A nanobody against an IS3 family transposase

The target is an IS3 family transposase from Enterobacteriaceae, possibly a single domain of it: MKRLNAPDPYQLVKQVILRIYHQHKGRYGYRRIRLACRNEGILLNGKTIRKLMKELGISSLIRRKKYRAYRGEQRRT

The starting nanobody is: EVKLVESGGGLVQPGGSLRLSCAASGSISRFSIMGWYRQTPGKQRDLVADILRGGSTNYGDSVKGRFTISRDNTKNTVYLQMNSLKPEDTAVYYCYGYINGRGDYWGQGTQVTVSS

The two are predicted to dock like this:
Amino acid sequence: MKRLNAPDPYQLVKQVILRIYHQHKGRYGYRRIRLACRNEGILLNGKTIRKLMKELGISSLIRRKKYRAYRGEQRRT
Amino acid sequence: EVKLVESGGGLVQPGGSLRLSCAASGSISRFSIMGWYRQTPGKQRDLVADILRGGSTNYGDSVKGRFTISRDNTKNTVYLQMNSLKPEDTAVYYCYGYINGRGDYWGQGTQVTVSS
């Protein structure tokens, strides 16, 4: 029964996402985090993972130079 | 209907141990995350420990090394072994679980009191 104060329905999932992110030294982007969650039985689509990562203020620290096909501009979705 | 029921709370002296149990009314395998929060009067709930369906565990800093969470699918139960208890561990302990696509579920709580 859920009668207690729990205003963030993703509080539990966010803790897991943050743990996975730090376990991999911030190198994982949303696709790898989603796969790691799936391996633990946590099923979330990529859109939700990206949203939660933005709310947590994290993103992959592995930043590569954008492909030069577009001359220096990268759009990420 | 999903229901979580805690048991095993009580009064214990500092340095003592307690084992909390959390039984699910349905199969515990439905929960991809299970764990424990605790709450002292007038404060927000603090994460104590969780265990994922895949077996990974996580602990709050203040309990790491003293508490152990475990999962027994044959008994459909999650346990919290609490060793080296301190007065600051006094709280109501809530079992919780997360089901994919459904969200969070919480038990009614069990009181743990650590007092000399």

The site centers on a target helix bearing Gln11, Leu12, Val13, Gln15, Val16 and Arg19. Pro9 and Tyr10 precede it, and nearby another helix ends at Glu40 and runs into the Gly41–Leu44 loop. Every structure and binding effect here is a model's plausible estimate, not a measurement. Numbering is sequential along each chain and follows no antibody scheme. Mutated residues always belong to the binder, and the partners they touch belong to the target. Each step is compared with the current lead, initially the starting nanobody.

Step 1. R53L replaces a CDR2 arginine that rests on target Gly41 and shares a backbone hydrogen bond with Glu40. The variant is a better predicted binder and becomes the current lead. Leu53 only grazes those two residues, so its contacts do not explain the gain.

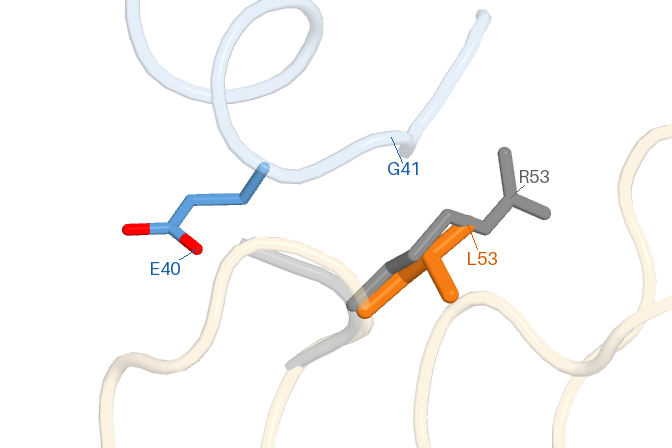
R53L beside target Glu40 and Gly41, with the old side chain gray, the new one orange and target residues blue. Only one of the repeated predictions is pictured each time, with dashes for its possible hydrogen bonds; only those that persist from model to model count as bonds in the text.

Step 2. L53N changes that lightly engaged leucine, while D104W replaces a CDR3 aspartate lying against target Pro9 and Leu12. The pair yields a far poorer predicted binder and is dropped. Asn53 brushes Glu40 and Trp104 adds Val13, but the pose shifts, and binder Ile33 leaves Leu12 and Val13. The bulky indole may be displacing established packing, though neither mutation is tested alone.

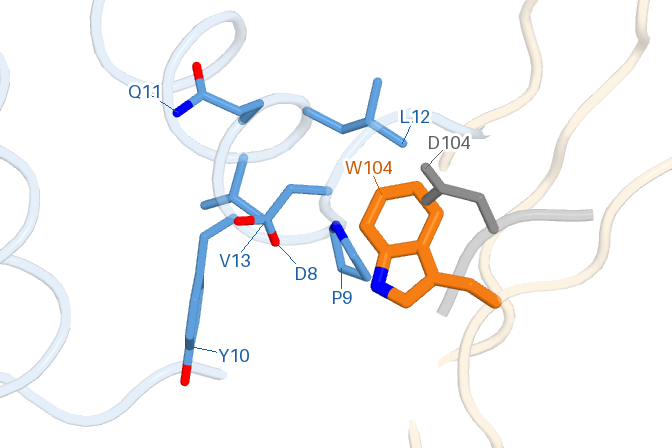
D104W with target Asp8 through Val13.

Step 3. D50Y replaces the CDR2 aspartate that forms a salt bridge with target Arg19. This is a poorer predicted binder, and the current lead stands. Tyr50 meets Leu12 and Val16, while binder Gly54 loses a hydrogen bond to Glu40. In this setting, the new nonpolar contact apparently fails to repay the lost polar ones.

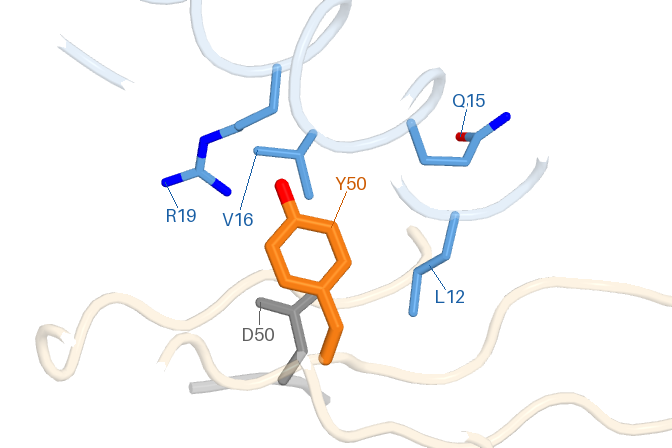
D50Y with target Leu12, Gln15, Val16 and Arg19.

Step 4. S32Q, S56F and D104L come together. Ser32, in CDR1, bonds to the target's Gly41 backbone and touches Ile42; Ser56, in CDR2, hydrogen-bonds to Glu40; Asp104 meets Pro9 and Leu12. The result is a much poorer predicted binder, with no reliable placement, and is discarded. Phenylalanine cannot replace the serine hydroxyl's bond to a carboxylate, which is one possible cause.

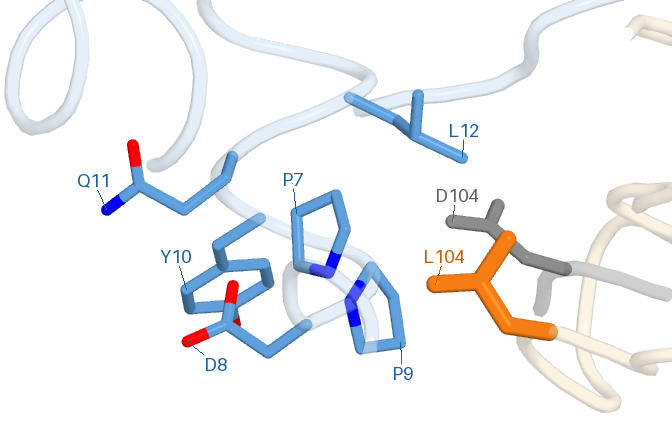
D104L with target Pro7 through Leu12.

Step 5. S32L alters the same serine beside target Gly41 and Ile42, and L52S replaces a CDR2 leucine nestled against Val16, Glu40 and Ile42. Again the variant is a far poorer predicted binder and is set aside. Its orientation is uncertain, but exchanging polar and nonpolar character plausibly costs a hydrogen bond at 32 and packing at 52.

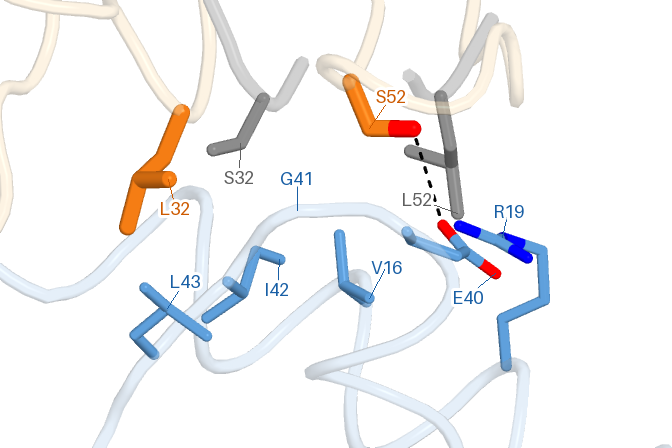
L52S and S32L with target Val16, Arg19 and Glu40 through Leu43.

Step 6. L52M alone changes the leucine touching target Val16, Glu40 and Ile42. It makes a much poorer predicted binder and is not kept. Met52 misses Ile42, binder Ile33 loses Val13, and Gly54 loses a bond to Glu40. Binder Asp104 gains backbone hydrogen bonds around Pro9–Leu12, but these seem not to offset the looser hydrophobic center.

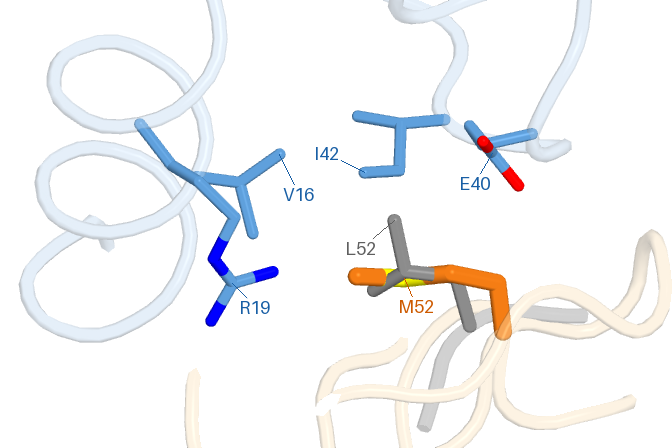
L52M with target Val16, Arg19, Glu40 and Ile42.

Step 7. I33M replaces a CDR1 isoleucine that spans target Leu12, Val13, Val16 and Ile42. The variant is a poorer predicted binder, so isoleucine stays. Met33 retains only Leu12 and Val16, and binder Gly54 again loses a bond to Glu40. An unbranched chain probably fills this broad patch less well.

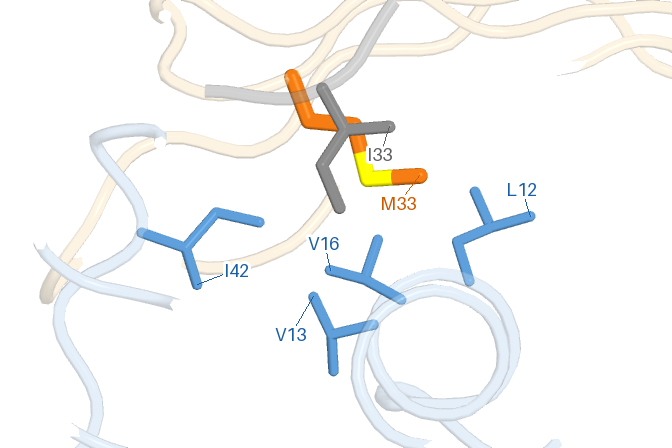
I33M with target Leu12, Val13, Val16 and Ile42.

Step 8. L53Y enlarges the leucine skimming target Glu40 and Gly41, and Y98V shrinks the CDR3 tyrosine on Val13. A far poorer predicted binder results and is rejected. The model finds no dependable arrangement, so lost ring packing at 98 and crowding at 53 both remain conjectures.

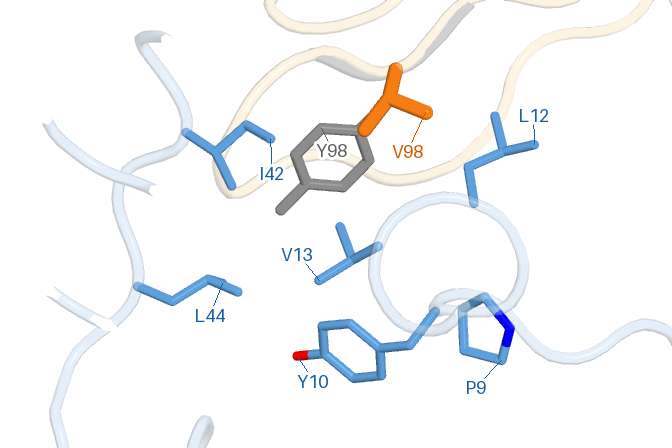
Y98V, overlaid on the earlier design's pose, with target Pro9, Tyr10, Leu12, Val13, Ile42 and Leu44.

Step 9. I33M, L52F and Y98W change three residues that together cover target Leu12, Val13, Val16, Glu40 and Ile42. The combination is a much poorer predicted binder and goes no further. No trustworthy complex emerges. Methionine at 33 is already unfavorable alone, and two larger aromatics may overfill the patch.

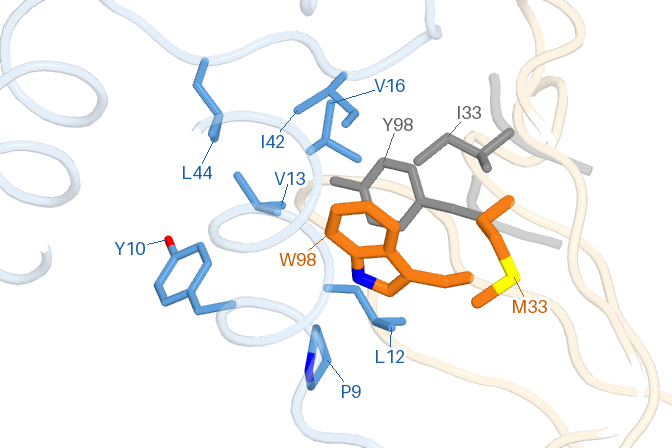
Y98W and I33M with target Pro9, Tyr10, Leu12, Val13, Val16, Ile42 and Leu44.

Step 10. I33L swaps the isoleucine on target Leu12, Val13, Val16 and Ile42 for its isomer. This too is a poorer predicted binder and is dropped. Leu33 keeps only Leu12 and Val13, and binder Gly54 loses a bond to Glu40. Both single replacements give up Ile42, suggesting that isoleucine's branching near the backbone lets it bridge helix and loop.

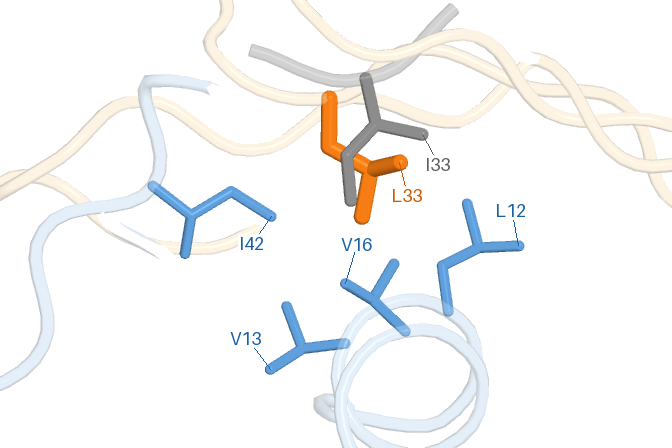
I33L with target Leu12, Val13, Val16 and Ile42.

Step 11. S56Y, N58Q and Y98S replace residues that respectively bond to target Glu40, rest on Arg19 and cover Val13. The current lead remains, since this is a far poorer predicted binder. In a shifted pose, Tyr56 touches Ile20, Gln23 and Glu40 and bonds to His24, Gln58 stays on Arg19, and Ser98 scarcely reaches Leu12. Binder Ile33 and Leu52 both lose Ile42, so peripheral contacts appear to come at the center's expense.

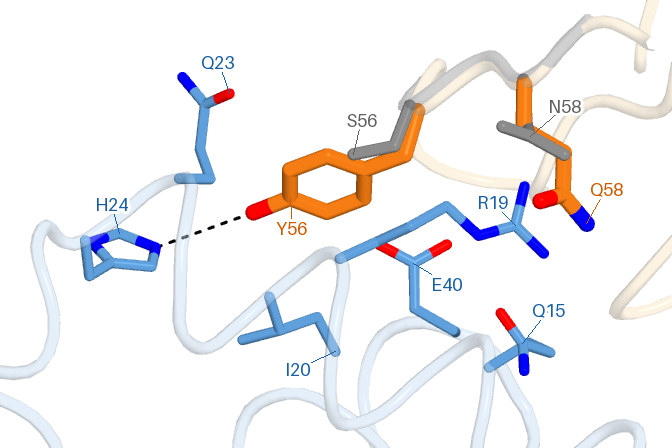
S56Y and N58Q, with the old binder overlaid on the new pose, beside target Gln15, Arg19, Ile20, Gln23, His24 and Glu40.

Step 12. S32Q, D50Y and D104L alter the serine at target Gly41 and Ile42, the aspartate paired with Arg19, and the aspartate on Pro9 and Leu12. Together they give a better predicted binder, and all three enter the current lead. Gln32 makes only glancing contact, Tyr50 lies on Gln15 and Val16, and Leu104 covers Pro9, Gln11 and Leu12. Binder framework residues Tyr37 and Leu47 gain packing on Gln11 and Gln15, while Leu52 loses Val16 and Ile42. Broader coverage of the helix may explain the gain. Each mutation has appeared in a losing variant, so the benefit seems to depend on the combination.

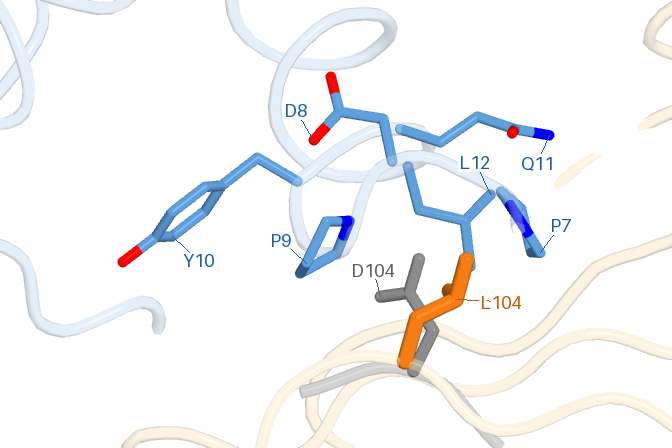
D104L with target Pro7 through Leu12.

Step 13. L52M replaces a leucine now touching only target Glu40, and Y96A trims a tyrosine at the base of CDR3 lying on Gln11 and Leu12. The variant is a better predicted binder, and both mutations are carried forward. Met52 reaches Val16, Glu40 and Ile42, and Ala96 keeps Leu12. Elsewhere in the binder, Ser56 bonds to Glu40, Tyr98 gains Ile42 and Trp106 meets Gln11. Unlike in step 6, methionine has a gap to fill, and alanine may allow closer seating, although their contributions cannot be separated.

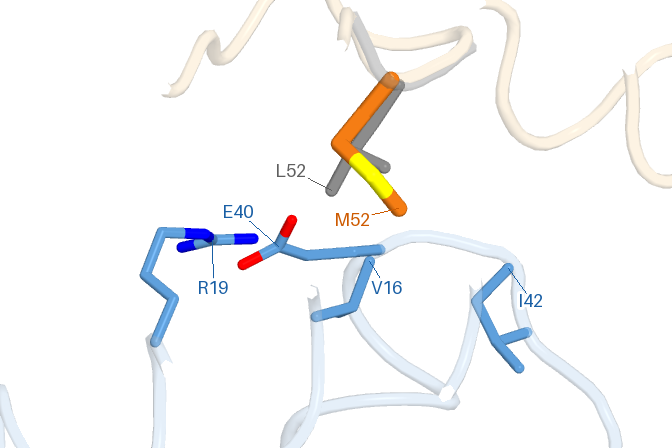
L52M with target Val16, Arg19, Glu40 and Ile42.

Step 14. Y50D and A96Y restore two original residues, accompanied by Y98F. Tyr50 currently covers target Gln15 and Val16 and hydrogen-bonds to Arg19, Ala96 touches Leu12, and Tyr98 spans Tyr10, Val13 and Ile42. This much poorer predicted binder is abandoned. No placement is convincing; the reversions may undo the fit that accommodates Met52, and the missing hydroxyl's effect is unknown.

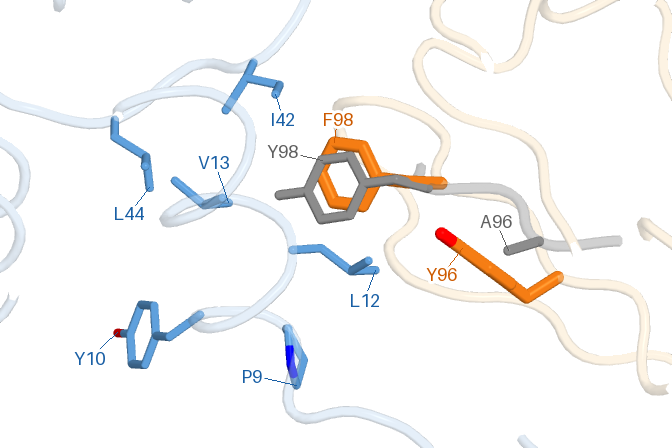
Y98F and A96Y with target Pro9, Tyr10, Leu12, Val13, Ile42 and Leu44.

Step 15. I33F, Y50R and G103K change the central isoleucine, the tyrosine bonded to target Arg19, and a CDR3 glycine skirting Pro9. The outcome is a far poorer predicted binder, which is not retained. Its position is unresolved, but Arg50 could repel Arg19, and Phe33 could crowd the hydrophobic patch.

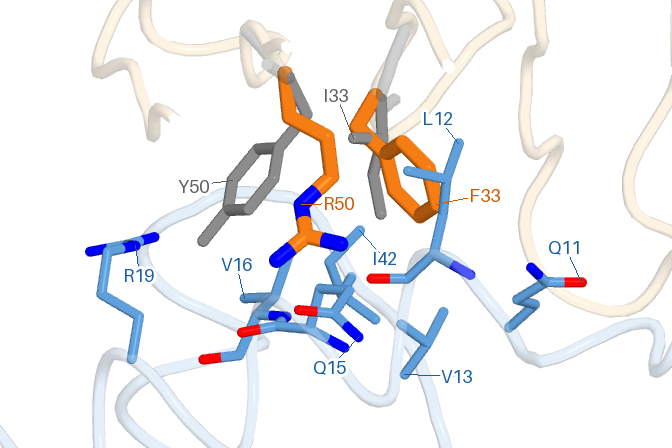
Y50R and I33F, overlaid on the earlier design's pose, with target Gln11, Leu12, Val13, Gln15, Val16, Arg19 and Ile42.

Step 16. Y50N, N58S and Y98K replace the asparagine on target Arg19 and both tyrosines, which cover Gln15, Val16, Tyr10, Val13 and Ile42. The trio makes a much poorer predicted binder and is dropped. Ser58 bonds to Arg19, but Asn50 only brushes Leu12 and Gln15, Lys98 retains just Val13, and binder Ser56 releases Glu40. Losing two broad aromatic surfaces probably outweighs the new bond.

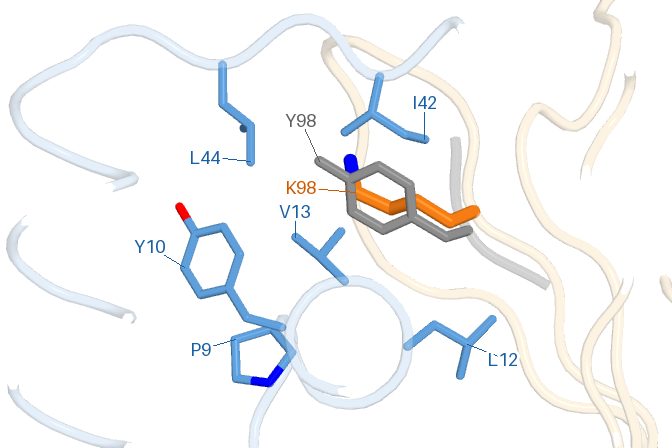
Y98K with target Pro9, Tyr10, Leu12, Val13, Ile42 and Leu44.

Step 17. N100I replaces a CDR3 asparagine that touches target Leu43 and hydrogen-bonds to the backbone of Gly41 and Leu43. The variant is a poorer predicted binder, so asparagine stays. Ile100 still meets Leu43 but makes neither bond, and binder Ser56 loses its bond to Glu40. The loop's exposed backbone seems to need a polar partner.

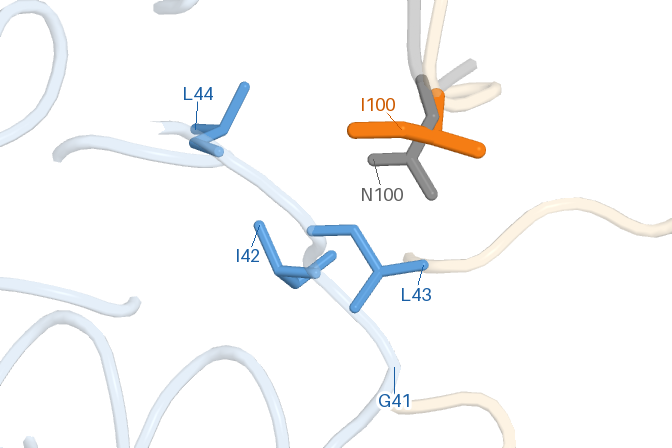
N100I with target Gly41 through Leu44.

Step 18. I33L, Y50H and N100R alter the residues on the target's hydrophobic patch, on Gln15, Val16 and Arg19, and on the Gly41–Leu43 backbone. This is a far poorer predicted binder, and the current lead is unchanged. The modeled complex is too uncertain to read. Leu33 was unfavorable earlier, and arginine may be too long to reproduce asparagine's bonds.

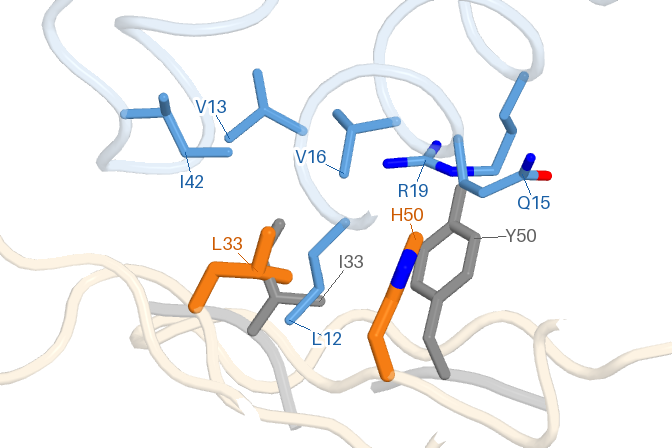
I33L and Y50H with target Leu12, Val13, Gln15, Val16, Arg19 and Ile42.

The best design comes from step 13 and carries S32Q, D50Y, L52M, R53L, Y96A and D104L. It is a far better predicted binder than the start, with a confidently modeled interface: EVKLVESGGGLVQPGGSLRLSCAASGSISRFQIMGWYRQTPGKQRDLVAYIMLGGSTNYGDSVKGRFTISRDNTKNTVYLQMNSLKPEDTAVYYCAGYINGRGLYWGQGTQVTVSS

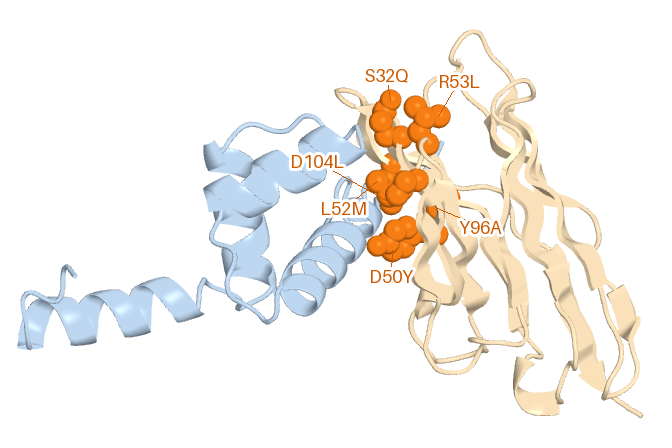
The final complex, with the target pale blue, the binder pale orange and side chains that differ from the start as orange spheres.

The predictions favor close nonpolar coverage of target Leu12, Val13, Val16 and Ile42. Binder Ile33 touches all four and outperforms both leucine and methionine. Around it, the favored set is Tyr98 over target Tyr10, Val13 and Ile42, Tyr50 along Gln15 and Val16, flexible Met52 between Val16 and Ile42, small Ala96 at Leu12, and Leu104 against Pro9 and Leu12. Support for these comes from combinations, and Tyr50 and Met52 each fare worse when introduced alone into an earlier lead.

At the rim, the predictions favor compact hydrogen-bonding side chains: most clearly binder Asn100 for the target's Gly41–Leu43 backbone, and more tentatively Ser56 for Glu40. The salt bridge to target Arg19 is dispensable in the final setting, where Tyr50 supplies a hydrogen bond. Reshaping position 33 and making position 100 nonpolar are best avoided. Evidence from combined mutations also argues against aromatics at 56, losing the ring at 98, and positive charge facing Arg19.